# A nanobody against the sigma factor RpoS

A phenylalanine near the end of the chain marks one side of a largely helical, leucine-rich site on the target, a putative RNA polymerase sigma factor RpoS from Gammaproteobacteria. The binder is a nanobody, numbered sequentially along its chain.

Target sequence: MIHWLEELNPKQKEVLARRFGLLGYEPSTLEEVGREIGLTRERVRQIQVEGLRRLREILIKQGLNMENLFNVEED

Starting nanobody: QVQLVESGGGLVQPGGSLRLSCAASGFVSLYLAVGWYRQAPGKQRELVARFDIFSGINYADSVKGRFTISGDNAKNTVYLQMNSLKPEDTAVYYCNARVILSIDSGTEHDYWGQGTQVTVSS

In silico complex, binder last:
């Protein structure tokens, strides 16, 4: 596990991992994730957006490196 | 619209080297993963090397120590340096990227290149 993931809160991490098939999960739809963790599809979508924005901020702060290929141009 | 274009494949003798390139074009908000897969005739497509923002760089056991994934963000290009090539490395090599085009939609998309042939033979 890459160390910057510790900057995501546990719910963001779980939602992203389930949606995109990471950290040992199989990929799931927003609706399927909601059923698994007891949230509405819309709430899961909001958590996903918050998590992705946070992840993008973390990657920009870390700079571009080998583990980070193609992520977001710097100003 | 995202496009991935592979290049650098070819015919090489055992023990030789090749460097594959995958040039990406089109706007992407976030790359979740980029990597290389290969498929030999009659076999399933298999992972070769992949960078994943959560798990980092992963290599297939059969290529560890011989292949290296890298990138050049200025050129939006991912590379696969292939050293000490063996006949069993013969396959079509595909570039793959899993991306988020818009963070607000949060919808992931998988993109694949058309592949580049690598043949290792005497």
């Amino acid at each position: 596990m890459i160390h910057w993931l510790e900057e995501l809160n546990p719910k963001q991490k779980e939602v992203l991992a389930r949606r995109f098939g990471l950290l040992g999960y199989e990929p799931s739809t927003l609706e399927e994730v909601g059923r698994e963790i007891g949230l509405t599809r819309e709430r899961v979508r909001q958590i996903q957006v918050e998590g992705l924005r946070r992840l993008r901020e973390i990657l920009i702060k870390q700079g571009l490196n080998m583990e980070n290929l193609f992520n977001v141009e710097e100003d | 619209q995202v496009q991935l274009v592979e290049s650098g494949g070819g015919l090489v003798q055992p023990g030789g080297s090749l460097r594959l390139s995958c040039a990406a074009s089109g706007f992407v908000s976030l790359y979740l993963a980029v990597g290389w897969y290969r498929q030999a005739p009659g076999k399933q497509r298999e992972l070769v090397a992949r960078f994943d923002i959560f798990s980092g760089i992963n290599y297939a056991d059969s290529v560890k120590g011989r292949f290296t994934i890298s990138g050049d963000n200025a050129k939006n290009t991912v590379y696969l340096q292939m050293n000490s090539l063996k006949p069993e490395d013969t396959a079509v090599y595909y570039c793959n990227a899993r991306v988020i085009l818009s963070i607000d939609s949060g919808t992931e998309h998988d993109y694949w290149g058309q592949g580049t042939q690598v043949t290792v033979s005497s």

All structures and binding outcomes here are predictions from modelled interfaces, not measurements. Each candidate carries one replacement in the nanobody and is compared with the working design, the best so far.

## 1. S105R

S105R makes no predicted difference to complex formation. Ser105 in CDR3 only grazes the target's Gln48, and arginine finds no steady partner, so the added charge apparently goes unused. Serine stays.

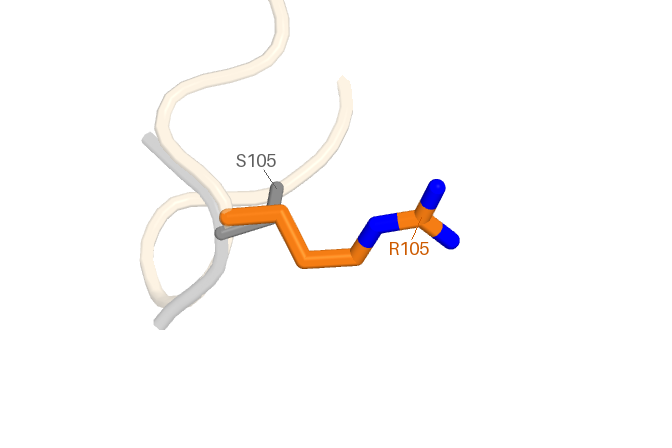
S105R, with no target residue near enough to draw; close-ups show old side chains in gray, new ones in orange and target residues in blue. In every panel, a dashed line is a polar contact in that particular model; a bond that most other predictions lack is treated as absent in the text.

## 2. I103E

Relative to the working design, I103E weakens the predicted interaction. Ile103 in CDR3 rests against the target's Leu52, Arg53 and Arg56, whereas glutamate yields no reliable pose. Despite the arginines' charge, this patch seems to favor nonpolar packing, which their aliphatic stems can support. Isoleucine stays.

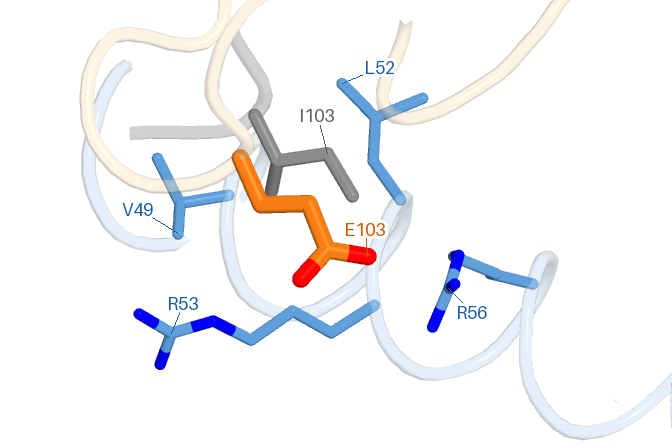
I103E beside target Val49, Leu52, Arg53 and Arg56.

## 3. Y31I

Y31I seems not to matter for predicted binding. Tyr31 in CDR1 lies against the target's Phe70; isoleucine, in a shifted pose, also reaches Glu67 and Leu69. The binder's Val2, Leu4 and Ala24 meet Phe70 as Val34 leaves it. Contacts are rearranged without evident gain, and tyrosine stays.

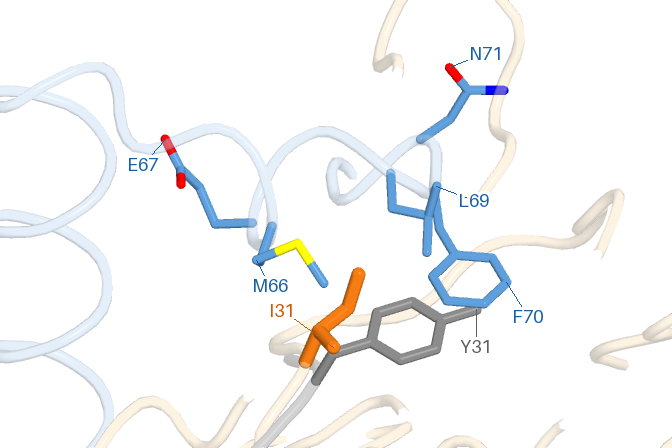
Y31I beside target Met66, Glu67, Leu69, Phe70 and Asn71.

## 4. L30H

L30H is predicted to give a far poorer binder. Leu30 in CDR1 touches the target's Leu55, and with histidine the complex cannot be modelled confidently. A rigid, polar ring may fit this helical surface badly. Leucine stays.

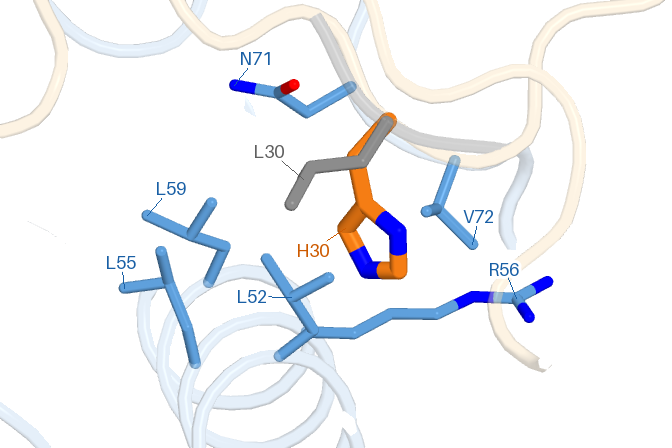
L30H laid onto the earlier pose, with target Leu52, Leu55, Arg56 and Leu59.

## 5. A33I

For A33I, the predicted consequence is a gain. Ala33 in CDR1 has no steady contact, while isoleucine reaches the target's Leu22. The binder's Ile53 also gains target Trp4 and Leu59, although Phe54 loses its backbone hydrogen bond to target Ile2. A larger nonpolar side chain may help seat the neighboring loop. A33I joins the working design.

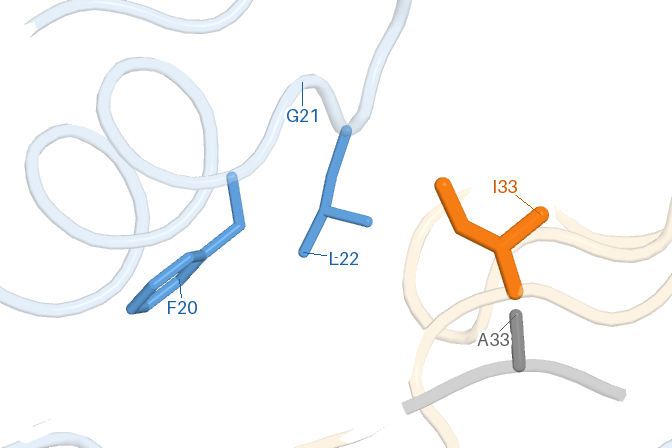
A33I beside target Phe20, Gly21 and Leu22.

## 6. D104S

D104S leaves the modelled interaction neither stronger nor weaker. Asp104 in CDR3 forms a salt bridge with the target's Arg53, while serine merely brushes Arg45 and Val49. The binder's Ile53 also loses target Trp4. The bridge seems dispensable, perhaps because water competes for both charges. Aspartate stays.

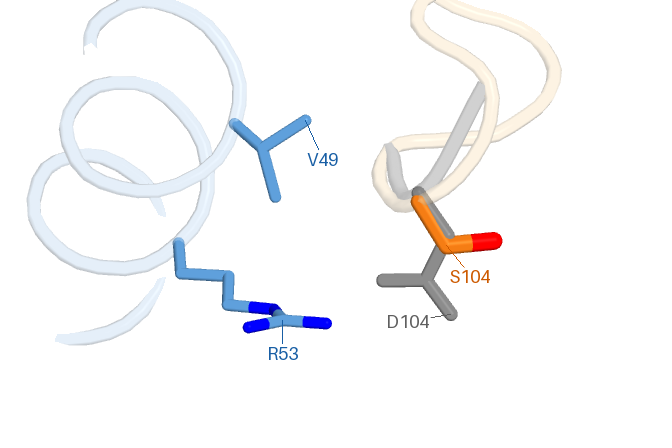
D104S beside target Val49 and Arg53.

## 7. G106S

G106S appears neutral for predicted binding. Gly106 in CDR3 skims the target's Arg19, Phe20, Gln48 and Leu52; serine settles against Gln48 and hydrogen-bonds to it. The binder's Val34 and Val78 meanwhile lose target Phe70, which may offset any benefit. Glycine stays.

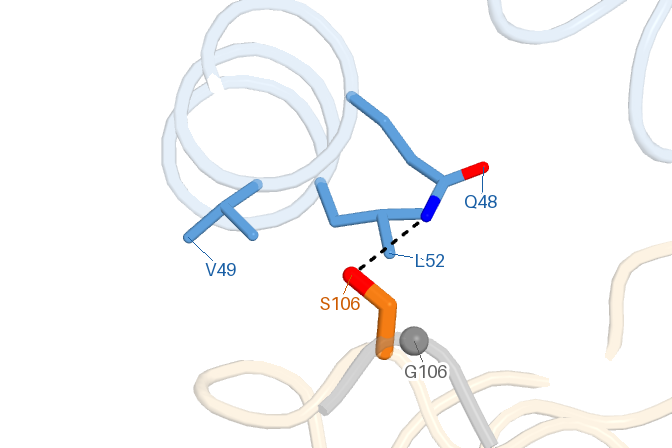
G106S beside target Gln48, Val49 and Leu52.

## 8. I53L

I53L is expected to bind on par with the working design. At this CDR2 position, leucine retains the target's Trp4, Leu55 and Leu59 but gives up Leu69, and the binder's Asp52 loses its hydrogen bond to target Leu23. The nonpolar patch seems to accept either isomer. Isoleucine stays.

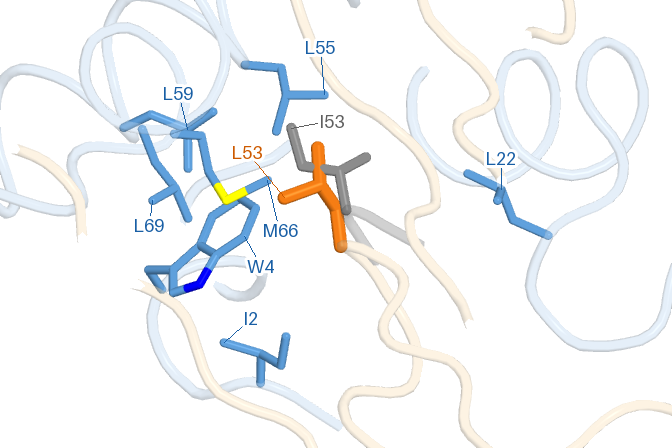
I53L among target Trp4, Leu55, Leu59 and Leu69.

## 9. F51P

F51P brings a large predicted loss. Phe51 in CDR2 lies against the target's Leu69 and Phe70, and proline leaves no dependable pose. It removes the aromatic ring and constrains the backbone, and either could be responsible. Phenylalanine stays.

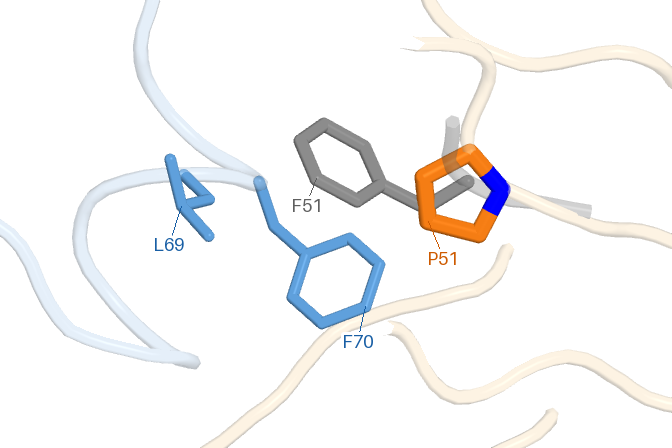
F51P laid onto the earlier pose, with target Leu69 and Phe70.

## 10. F54P

Against the working design, F54P makes the computed interaction much weaker. Phe54 in CDR2 nestles among the target's Leu5, Leu8, Lys13, Leu16, Ala17, Leu22, Leu23 and Leu55. With proline, no confident arrangement emerges. It probably cannot fill this hydrophobic pocket and may also distort the loop. Phenylalanine stays.

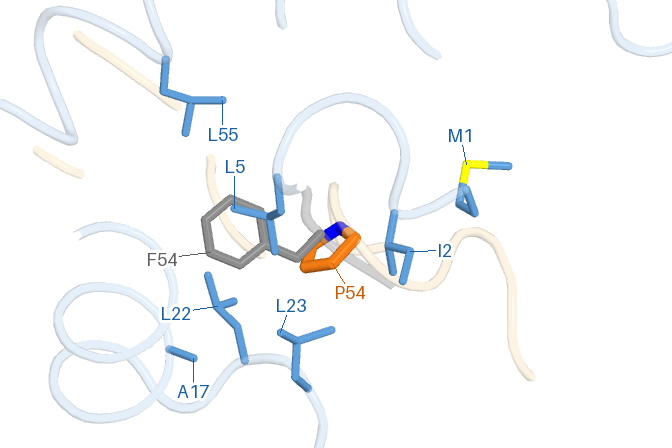
F54P beside target Leu5, Ala17, Leu22, Leu23 and Leu55.

## 11. E108M

E108M seems to help predicted binding greatly. Glu108 in CDR3 forms a salt bridge with the target's Arg19 and touches Phe20. Methionine gives up the bridge, keeps Phe20 and adds Pro27, while the binder's Val78 loses target Phe70. A flexible nonpolar chain plausibly suits these rings better than a carboxylate that must shed water to approach them. E108M is carried forward.

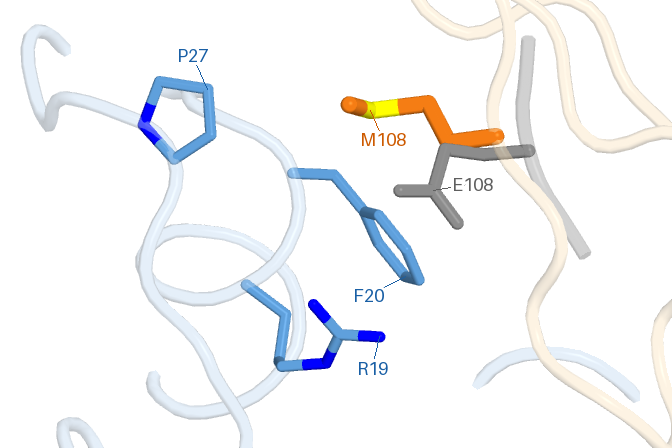
E108M beside target Arg19, Phe20 and Pro27.

## 12. L30W

L30W is likely a poorer binder than the working design, as modelled. Leu30 now rests on the target's Arg56; tryptophan meets Leu55 and Leu59 instead, and the binder's Val78 regains target Phe70. These contacts do not explain the loss, though the histidine result also suggests that rigid rings fit poorly here. Leucine stays.

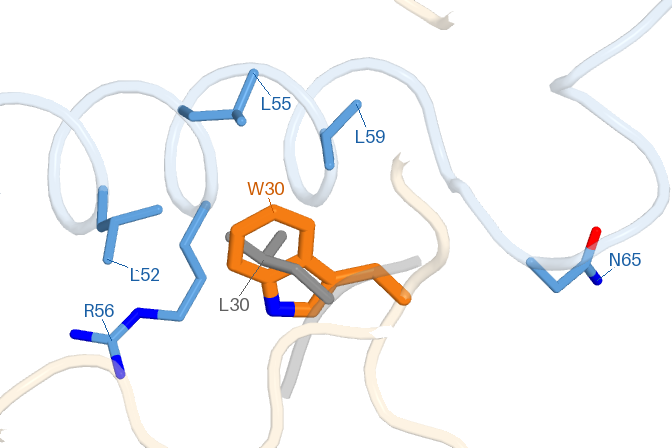
L30W beside target Leu52, Leu55, Arg56 and Leu59.

## 13. V34H

The computed effect of V34H on complex formation is a gain. Val34 in CDR1 now touches the target's Met66, whereas histidine meets Phe70. In the binder's framework, Val78 makes the same switch, and the Asn73 backbone gains a hydrogen bond to target Glu67. Ring-to-ring packing may help settle this end of the target. V34H enters the working design.

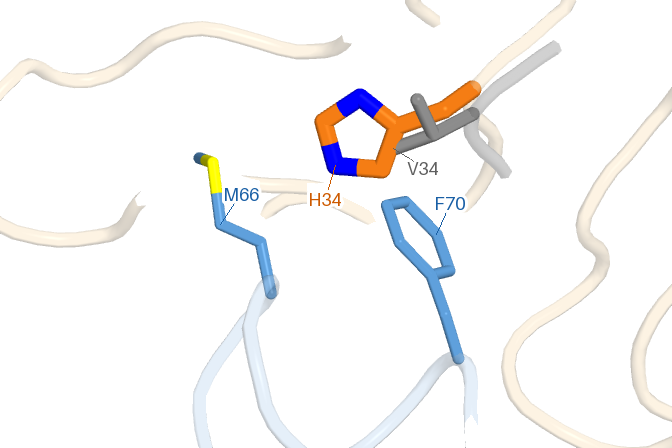
V34H beside target Met66 and Phe70.

## 14. I33V

I33V neither strengthens nor weakens the predicted interaction. Valine keeps only a glancing touch on the target's Leu22, where isoleucine sits firmly. The earlier gain over alanine may therefore owe more to branched bulk supporting the binder's loops than to that contact. Isoleucine stays.

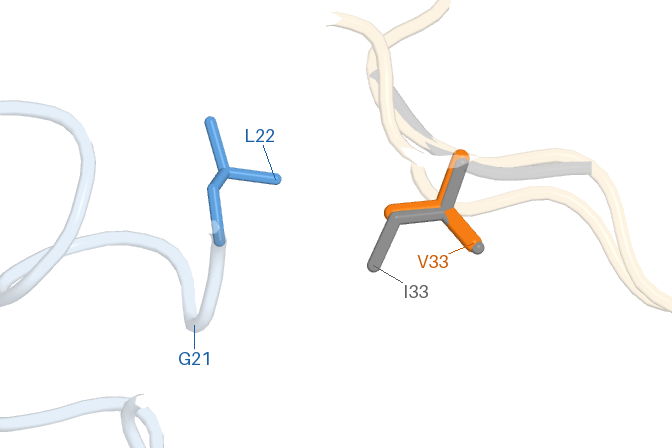
I33V beside target Gly21 and Leu22.

## 15. R50T

R50T appears to hurt predicted binding. Arg50 in CDR2 hydrogen-bonds to the backbone of the target's Gly21, which threonine seems too short to reach. The binder's Asp52 also loses target Leu22 and Leu23, and Leu30 moves from target Arg56 to Leu55. Arginine may help hold CDR2 against this target loop, and it stays.

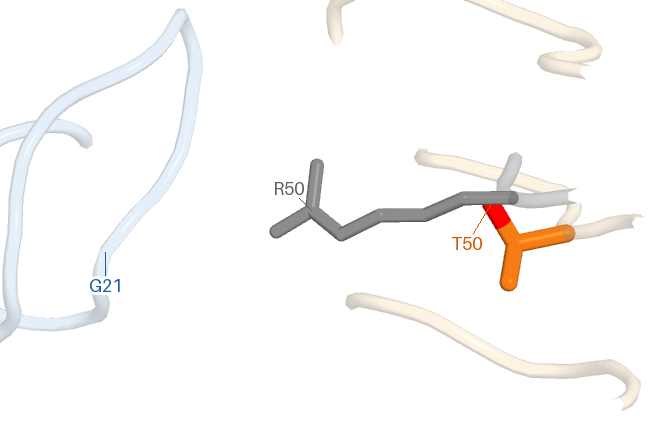
R50T beside target Gly21.

## 16. D52G

D52G is expected to bind far more poorly than the working design. Asp52 in CDR2 touches the target's Leu22 and hydrogen-bonds to the Leu23 backbone; glycine does neither. The pose shifts: the binder's Arg50, Leu30 and Ile53 lose target Gly21, Arg56 and Leu59, respectively, while Phe51 gains Met66. A lost anchor and a more flexible loop could both contribute. Aspartate stays.

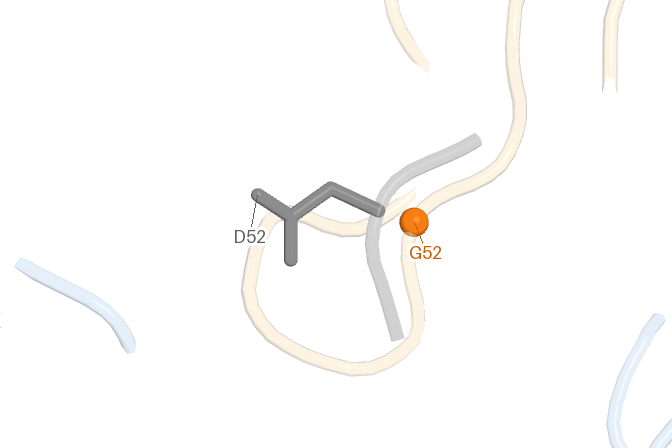
D52G with the old binder laid onto the new pose, and no target residue near enough to draw.

## What the target asks of a binder

The best design carries A33I/V34H/E108M. It has a confidently modelled interface and is predicted to bind far better than the starting nanobody.

Final sequence: QVQLVESGGGLVQPGGSLRLSCAASGFVSLYLIHGWYRQAPGKQRELVARFDIFSGINYADSVKGRFTISGDNAKNTVYLQMNSLKPEDTAVYYCNARVILSIDSGTMHDYWGQGTQVTVSS

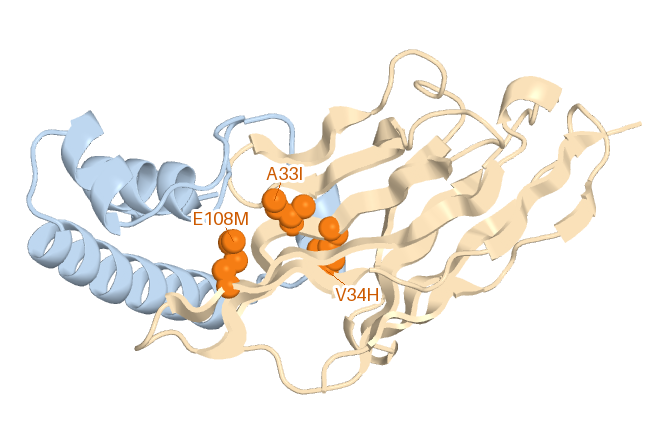
The final complex, with the target in pale blue, the binder in pale orange and the changed side chains as orange spheres.

The predictions favor a hydrophobic CDR2 secured by hydrogen bonds to the target's backbone. The binder's Phe54 fills the leucine-lined pocket, Phe51 covers target Leu69 and Phe70, and isoleucine or leucine serves at position 53. Arg50 and Asp52 hold the target loop from Gly21 to Leu23.

In CDR1, the models favor leucine at 30, a branched nonpolar residue at 33 and histidine at 34, facing target Phe70. In CDR3, they favor nonpolar packing over charge: Ile103 against the target's Leu52 and nearby arginines, and Met108 against its Phe20. Binder positions 31 and 104 to 106 tolerate the replacements tried.

The changes to avoid, by these predictions, are proline at 51 or 54, histidine or tryptophan at 30, glutamate at 103, and shortening the hydrogen-bonding side chains at 50 and 52.